# Substitutions in a minibinder against a putative cold-shock DNA-binding protein

The target was a putative cold-shock DNA-binding protein.

Target sequence: MPTGTVKFFNEDKGFGFITPENGGTDVFVHVSALQRGGTLKEGQKVSYELGQDRKTGKSKAENVSAL

Starting minibinder sequence: QLGYSKEEAAEKVLNILKATRGDKAAALREIRKLERAASKEGKRILKVIIDHPKGMLTVLNDNVKKGASAQTLLDNLELAANAREENQ

Computed backbone of the complex, before any changes:
Amino acid sequence: MPTGTVKFFNEDKGFGFITPENGGTDVFVHVSALQRGGTLKEGQKVSYELGQDRKTGKSKAENVSAL
Amino acid sequence: QLGYSKEEAAEKVLNILKATRGDKAAALREIRKLERAASKEGKRILKVIIDHPKGMLTVLNDNVKKGASAQTLLDNLELAANAREENQ
Repeated sequence: MPTGTVKFFNEDKGFGFITPENGGTDVFVHVSALQRGGTLKEGQKVSYELGQDRKTGKSKAENVSAL
Repeated sequence: QLGYSKEEAAEKVLNILKATRGDKAAALREIRKLERAASKEGKRILKVIIDHPKGMLTVLNDNVKKGASAQTLLDNLELAANAREENQ
């Protein structure tokens, strides 16, 4: 199960990026991907799944949960 | 009119970030110049950086250090641009 740390999150626009714990480039996250709603904060540790944006097919985080 | 496509803009962003070596102010100055010369779609992705410079330059500089391609940068910028445009 992928885990990471929120590097940047803009609450007004509802998007940010997660730094994967095991390396690799940062992963886009939208606030709608949070399993329990709410928001994210810089430095928050999260679990997530890699998925694809329906509109574009591009890789993003899904099923994101605070750890 | 002619302008850099989103793909060309992402390639130029990658080159700017490599050349400025993590200097956010220098990178932002070059990205603003690039945005003025970009097509509509190029401007759309570049404004993600211009409107959120601290956070986006941190992400992008780190991604470049990890060897991210211009396509990876473009994908992430497009997802962010779409999120900013909440007129769905």

All structures and effects on binding came from computed models of the complex and their scoring, not from measurement.

Trial 1. The starting design served as the first template, and its asparagine 82, which grazed the target's Thr56 from helix 5, was changed to aspartate. The substitution was predicted to be neutral and was not kept. Aspartate made the same marginal contact, which probably explains why the added charge mattered little, although the binder's Asp75 lost its salt bridge to target Lys58.

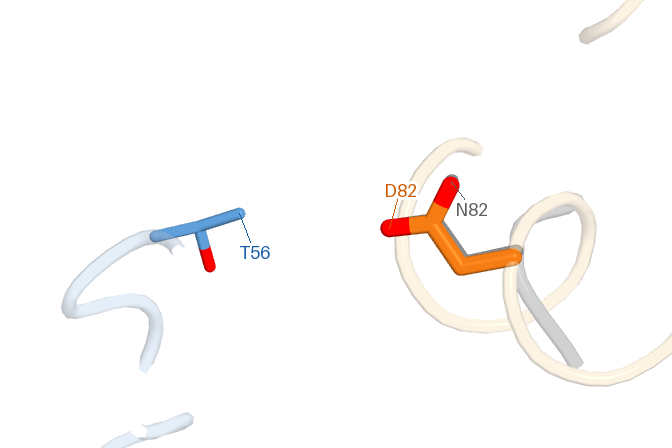
Asparagine 82 to aspartate beside Thr56, with the old side chain in gray, the new one in orange and target residues in blue. Dashes in these pictures mark polar contacts in a single prediction; a bond that most other predictions lack is treated as absent in the text.

Trial 2. Glutamate 35 to tyrosine, glycine 55 to aspartate and asparagine 82 to aspartate were combined. Glu35 in helix 2 had no lasting contact with the target, while Gly55 in helix 4 and Asn82 only brushed target Phe8 and Thr56, respectively. The variant was superior by the score and became the template. Asp55 packed against Phe8, as did the binder's Val59, and binder Asn87 reached target Lys13. Tyr35 and Asp82 made no stable target contacts. Fuller coverage of the Phe8 ring is a plausible reason, but the substitution at position 55 was never tested alone.

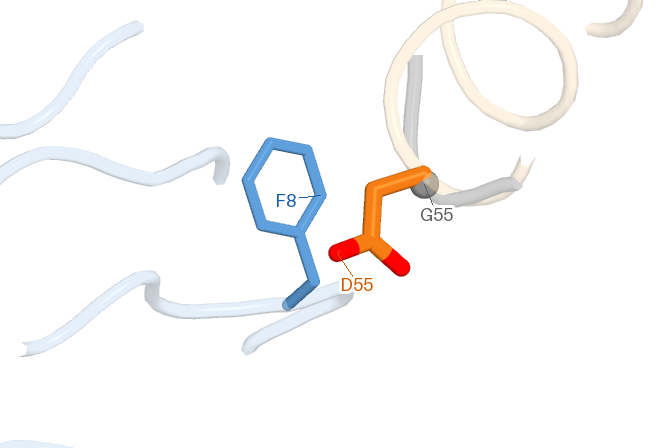
Glycine 55 to aspartate, shown with target Phe8.

Trial 3. Leucine 79 in helix 5, which rested against the target's Phe28, Asp53 and Lys58, was changed to tyrosine. This was predicted to impair binding. The ring kept Phe28 and Lys58, exchanged Asp53 for target Ser59 and Lys60, and hydrogen-bonded to the Lys58 backbone. However, binder Glu78 stopped packing against Lys58, and binder Arg84 left target Phe15. The larger side chain may have won its contacts at its neighbors' expense.

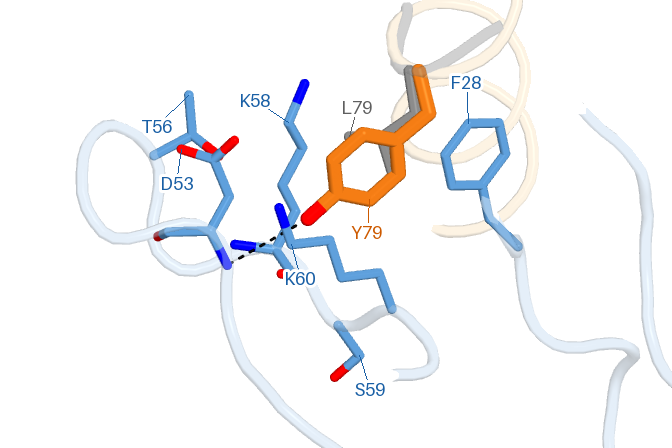
Leucine 79 to tyrosine among target Phe28, Asp53, Lys58, Ser59 and Lys60.

Trial 4. Alanine 83 to tryptophan altered a helix 5 residue that lay on target Phe15. The result was a much poorer predicted binder. Tryptophan spread over the target's Gly14, Phe15, Phe28, His30 and Val31 and hydrogen-bonded to the backbone of its Lys13 and Gly14. Meanwhile, binder His52 lost its hydrogen bond to target Asn10, and binder Arg84 parted from Lys13. The bulky indole probably disturbed the close fit that a methyl group allowed.

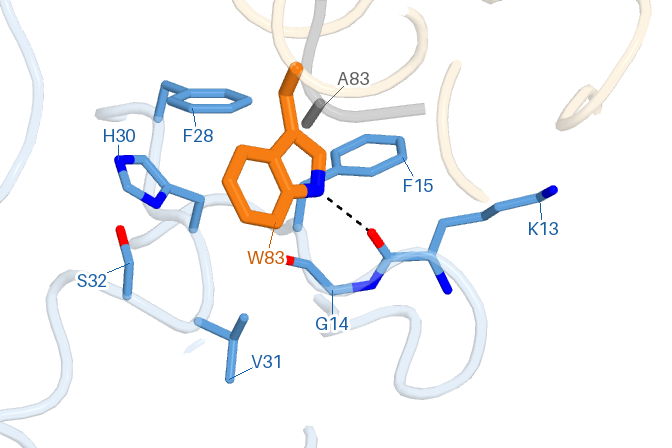
Alanine 83 to tryptophan, with target Lys13, Gly14, Phe15, Phe28, His30 and Val31.

Trial 5. Leucine 79, in contact with target Phe28, Asp53 and Lys58, was changed to alanine. The substitution was predicted to be strongly deleterious. Alanine reached only Phe28. The hydrogen bond from binder His52 to target Asn10 also disappeared, along with the packing of binder Asn63 against target Thr25. Taken with the tyrosine result, this suggests that leucine was about the size needed to bridge the aromatic ring and the lysine chain.

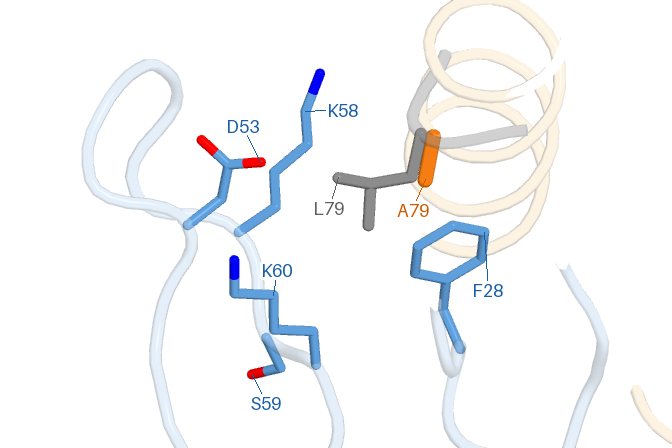
Leucine 79 to alanine, facing target Phe28, Asp53 and Lys58.

Trial 6. Alanine 80 in helix 5, which touched target Phe15, was changed to isoleucine. By the score, the variant was far inferior to the template. Isoleucine met the target's Phe15, Phe17 and Phe28, but in binder helix 4, Met56, Thr58 and Val59 lost contact with target Phe8, Lys7 and Asp26, respectively. A branched side chain here seems to have acted as a wedge, loosening the neighboring helix from the target.

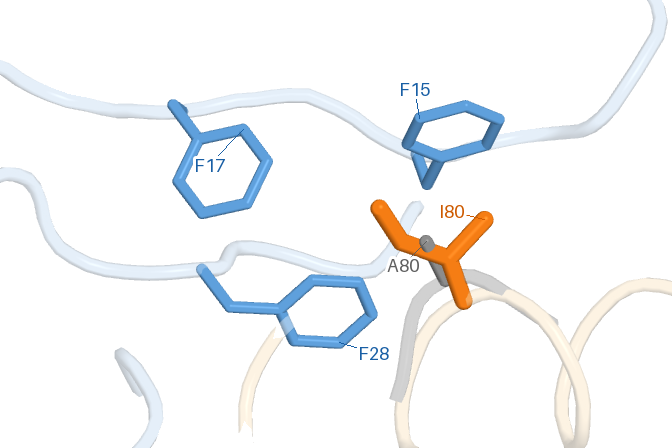
Alanine 80 to isoleucine, with target Phe15, Phe17 and Phe28.

Trial 7. Glutamate 78 to leucine replaced a helix 5 residue that both packed against target Lys58 and formed a salt bridge with it. Binding was predicted to be impaired. Leucine preserved the packing but could not pair with the lysine's positive charge. Since no other contact changed, the salt bridge was probably what made glutamate preferable.

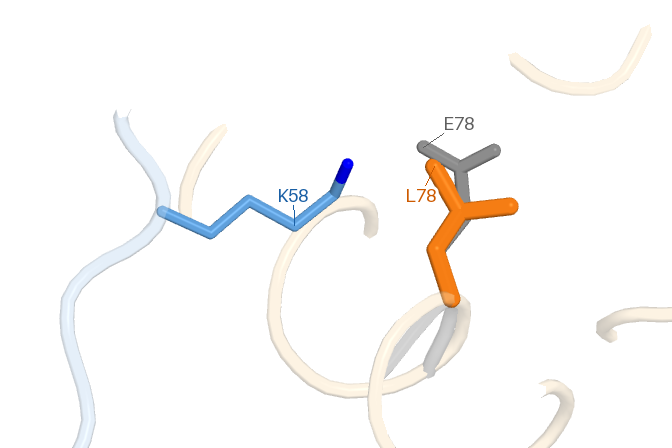
Glutamate 78 to leucine next to target Lys58.

Trial 8. Helix 5 received glutamate 78 to aspartate, alanine 80 to glutamate and glutamate 86 to aspartate. In the template, Glu78 paired with target Lys58, Ala80 sat on target Phe15, and Glu86 skimmed target His30. The combination was far inferior by the score. No reliable binding geometry emerged, so contacts could not explain the result. Burying a carboxylate against aromatic rings at position 80 is a likely liability, though shortening the other two acids may also have contributed.

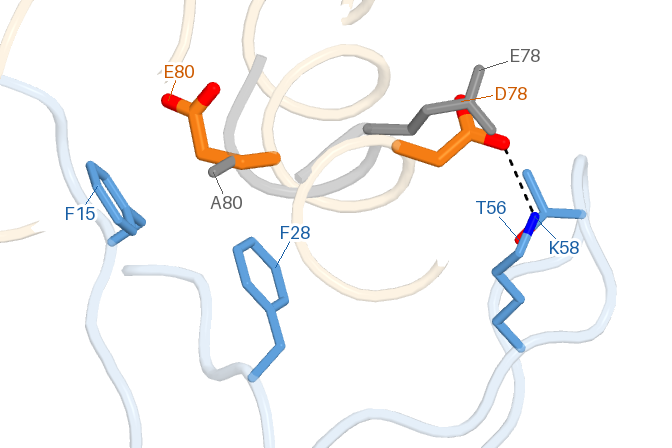
Alanine 80 to glutamate and glutamate 78 to aspartate, with target Phe15, Phe28, Thr56 and Lys58.

Trial 9. Lysine 66 in helix 4 was changed to asparagine. The lysine had lain along target Gly24 and Thr25 and donated a hydrogen bond to the Gly24 backbone. This variant was a poorer predicted binder. Asparagine scarcely reached Gly24, binder Asn63 lost its contact with Thr25 and its bond to the backbone of target Asp26, and binder Val59 also left Asp26. Lysine's length apparently helped secure this part of the helix to the target loop.

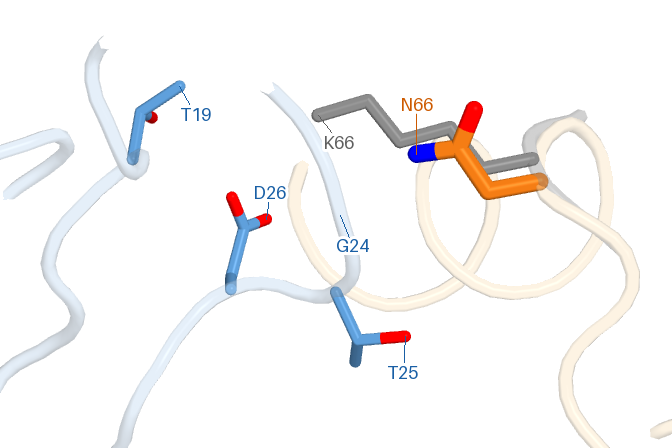
Lysine 66 to asparagine near target Gly24, Thr25 and Asp26.

Trial 10. Leucine 79 to isoleucine, alanine 80 to lysine and glutamate 86 to lysine were made together. On the target, the leucine had touched Phe28, Asp53 and Lys58, the alanine Phe15, and the glutamate, only faintly, His30. The set was predicted to be strongly deleterious. The binder could not be placed with confidence, leaving the cause open. A long, charged residue at position 80 was again a suspect, this time with the opposite charge.

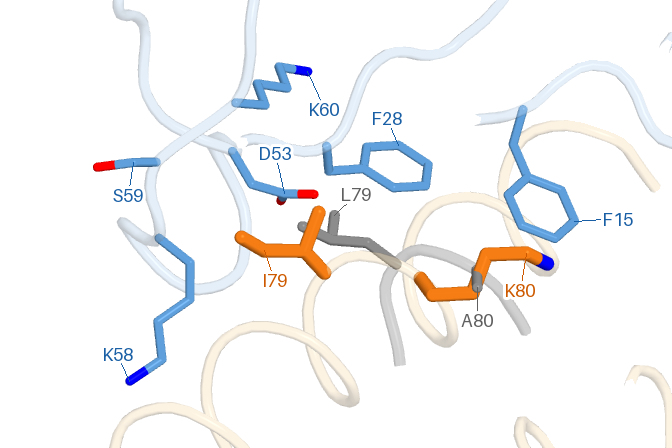
Leucine 79 to isoleucine and alanine 80 to lysine, with target Phe15, Phe28, Asp53 and Lys58.

Trial 11. Asparagine 76 in helix 5, which leaned on target Phe17, was changed to tyrosine. The substitution was predicted to improve binding, and this design became the template. Tyrosine kept Phe17, packed against target Asp26 and hydrogen-bonded to its backbone. Binder Asn63 gained packing and a hydrogen bond with Asp26, and binder Asp62 no longer sat close to that like charge. These gains seem to have outweighed the contacts that binder Thr58 and Val59 lost with target Lys7 and Asp26. Tyrosine probably suited the spot because its ring could meet an aromatic surface while its hydroxyl reached a polar loop.

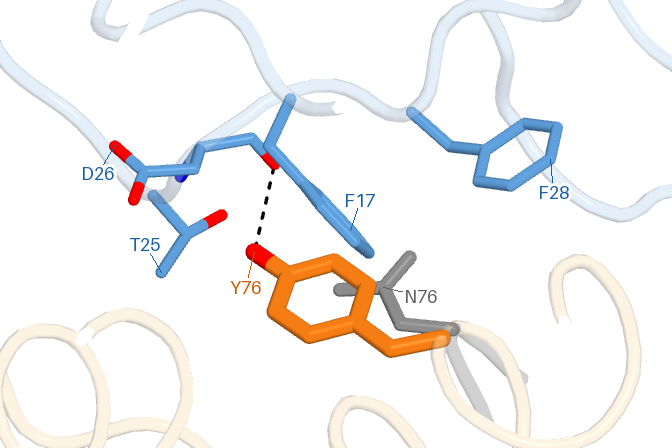
Asparagine 76 to tyrosine among target Phe17, Thr25, Asp26 and Phe28.

Trial 12. The substitutions were histidine 52 to lysine, aspartate 62 to glutamate and alanine 80 to leucine. His52, in a binder loop, had hydrogen-bonded to target Asn10 and touched target Lys13. Asp62 in helix 4 had formed a salt bridge with target Lys7, and Ala80 had rested on target Phe15. A much poorer predicted binder resulted, with no dependable model of its contacts. Crowding at position 80 and repulsion between the new lysine and Lys13 are possible causes, but neither was isolated.

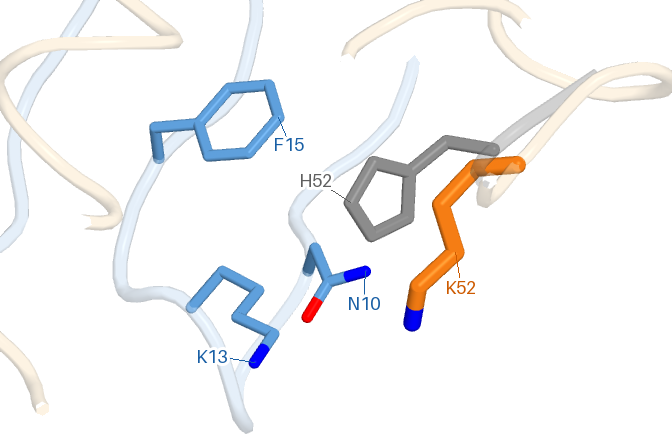
Histidine 52 to lysine, with the variant laid onto the template's pose beside target Asn10, Lys13 and Phe15.

Trial 13. Tyrosine 76, which packed against target Phe17 and Asp26 and bonded to the latter's backbone, was changed to proline. This was predicted to impair binding severely. Proline retained only Phe17. Binder Asn63 lost a hydrogen bond to Asp26, and binder Asp62 again approached that acidic residue. Proline also lacks the amide hydrogen needed within a helix, so distortion of helix 5 may have compounded these losses.

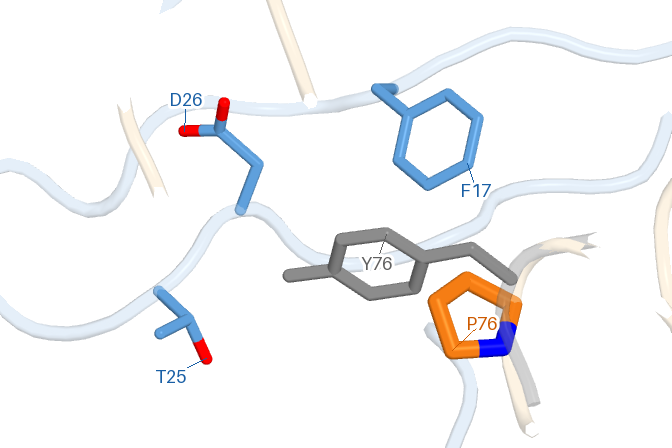
Tyrosine 76 to proline, with target Phe17, Thr25 and Asp26.

Trial 14. Leucine 79 to tyrosine was tried on the template carrying Tyr76, where the leucine touched target Phe28 and Lys58. The variant was inferior by the score. Tyrosine added the target's Asp53, Ser59 and Lys60 and a hydrogen bond to the Lys58 backbone, but binder Glu78 once more lost its packing against Lys58. The same trade on two templates suggests that the ring competed with Glu78 for room around the lysine.

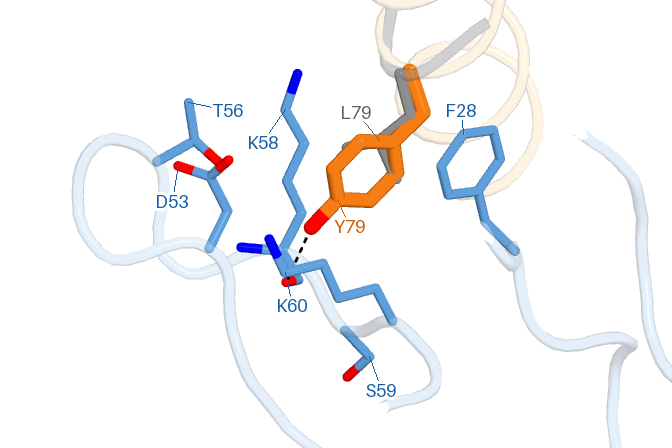
Leucine 79 to tyrosine, shown with target Phe28, Asp53, Lys58, Ser59 and Lys60.

Trial 15. Tyrosine 76 to leucine replaced the side chain spanning target Phe17 and Asp26. The substitution was predicted to be deleterious, though less so than proline. Leucine touched Phe17 and target Thr25 but could not hydrogen-bond to Asp26, and binder Met56 left target Phe15. A restored salt bridge from binder Asp75 to target Lys58 did not make up the difference. Hydrophobic bulk alone apparently could not stand in for tyrosine.

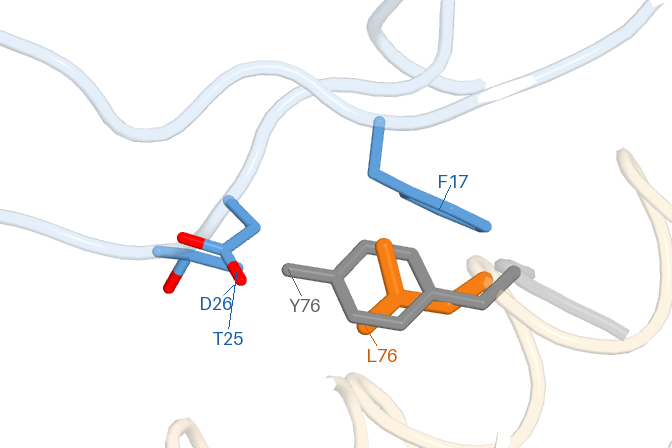
Tyrosine 76 to leucine beside target Phe17, Thr25 and Asp26.

Trial 16. Arginine 84 in helix 5, which lay against target Lys13 and Phe15, was changed to glutamine. Predicted binding was essentially unchanged, and the template kept its arginine. Glutamine held only Lys13, while binder His52 picked up Phe15 and binder Leu79 reached target Asp53. These adjustments may have offset the loss, and the positive charge appeared dispensable.

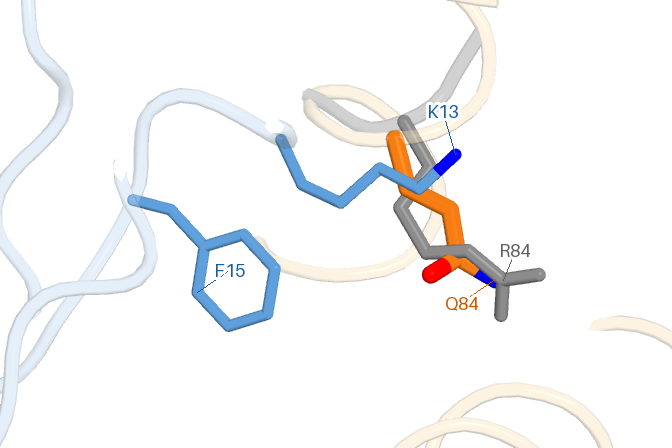
Arginine 84 to glutamine, with target Lys13 and Phe15.

Trial 17. Tyrosine 76 to glutamine, leucine 79 to phenylalanine and arginine 84 to glutamate were combined. The target partners had been Phe17 and Asp26 for the tyrosine, Phe28 and Lys58 for the leucine, and Lys13 and Phe15 for the arginine. The design was a poorer predicted binder. Gln76 kept Phe17 and the backbone hydrogen bond but no longer packed against Asp26, and Glu84 touched only Lys13. Phe79 extended to target Asp53, Ser59 and Lys60, while binder Glu78 lost its packing against Lys58. That echoed tyrosine at position 79, although any of the three substitutions could have contributed.

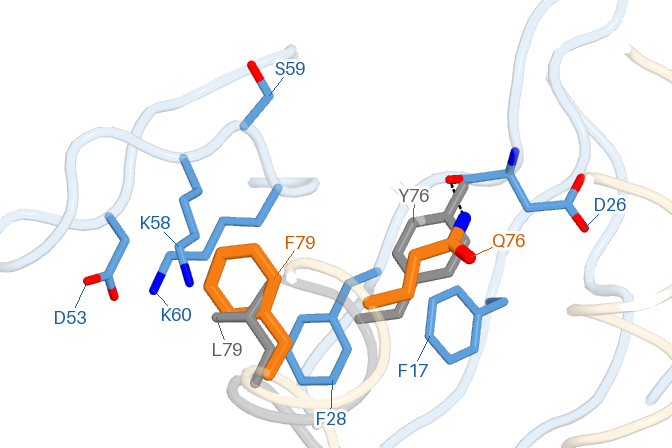
Leucine 79 to phenylalanine and tyrosine 76 to glutamine, with target Phe17, Asp26, Phe28 and Lys58.

Trial 18. Histidine 52 to tyrosine was joined by asparagine 63 to threonine and glutamate 86 to asparagine. The original residues had hydrogen-bonded to the target's Asn10, Asp26 and His30, respectively. Together the substitutions were predicted to be strongly deleterious. Tyr52 packed against target Lys13 and Phe15 without bonding to Asn10, Thr63 in helix 4 hardly reached Asp26, and Asn86 had no persistent target partner. The loss of polar contacts around the aromatic patch was the likely cause, with each position's share unknown.

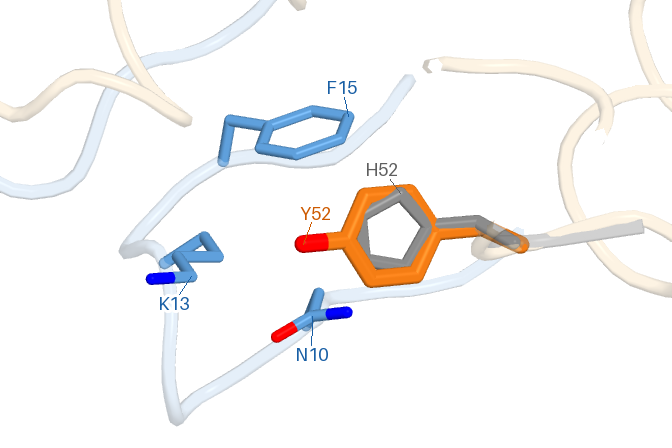
Histidine 52 to tyrosine near target Asn10, Lys13 and Phe15.

The best design overall was the template established in trial 11, carrying glutamate 35 to tyrosine, glycine 55 to aspartate, asparagine 76 to tyrosine and asparagine 82 to aspartate. It was far superior to the starting design by the score, and its interface was predicted with confidence.

Final sequence: QLGYSKEEAAEKVLNILKATRGDKAAALREIRKLYRAASKEGKRILKVIIDHPKDMLTVLNDNVKKGASAQTLLDYLELAADAREENQ

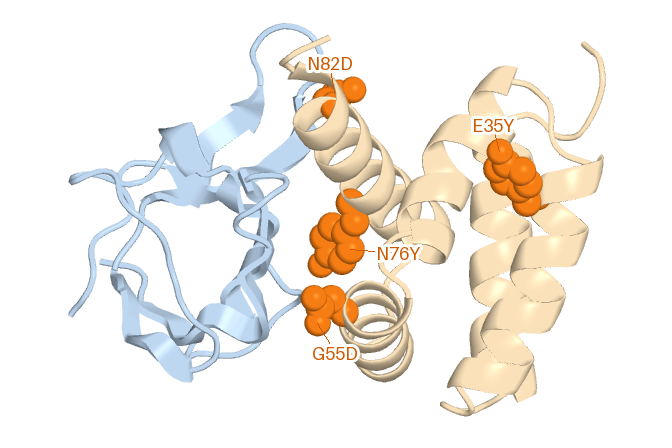
The whole final complex, with the target in pale blue, the binder in pale orange and side chains that differ from the start as orange spheres.

The predictions favored a binder whose helices 4 and 5 closely covered the target's Phe8, Phe15, Phe17 and Phe28. Binder Met56 and Val59 supplied hydrophobic packing, joined at Phe8 by Asp55. In helix 5, the preferred residues were tyrosine at 76, linking Phe17 to target Asp26, a medium-sized aliphatic leucine at 79, and small alanines at 80 and 83.

Around this center, the models favored polar side chains able to reach their partners: binder Glu78 for target Lys58, and binder Lys66 for the target's Gly24 loop. The binder's His52, Asp62, Asn63 and Glu86 paired with target Asn10, Lys7, Asp26 and His30, respectively, but were varied only in combinations. Binder positions 82 and 84 each tolerated a polar replacement. The predictions argued against bulk at 80 or 83, an aromatic ring or alanine at 79, and proline or leucine at 76. Larger side chains often touched more of the target yet gave poorer predicted binding, so new contacts had to be weighed against those lost elsewhere.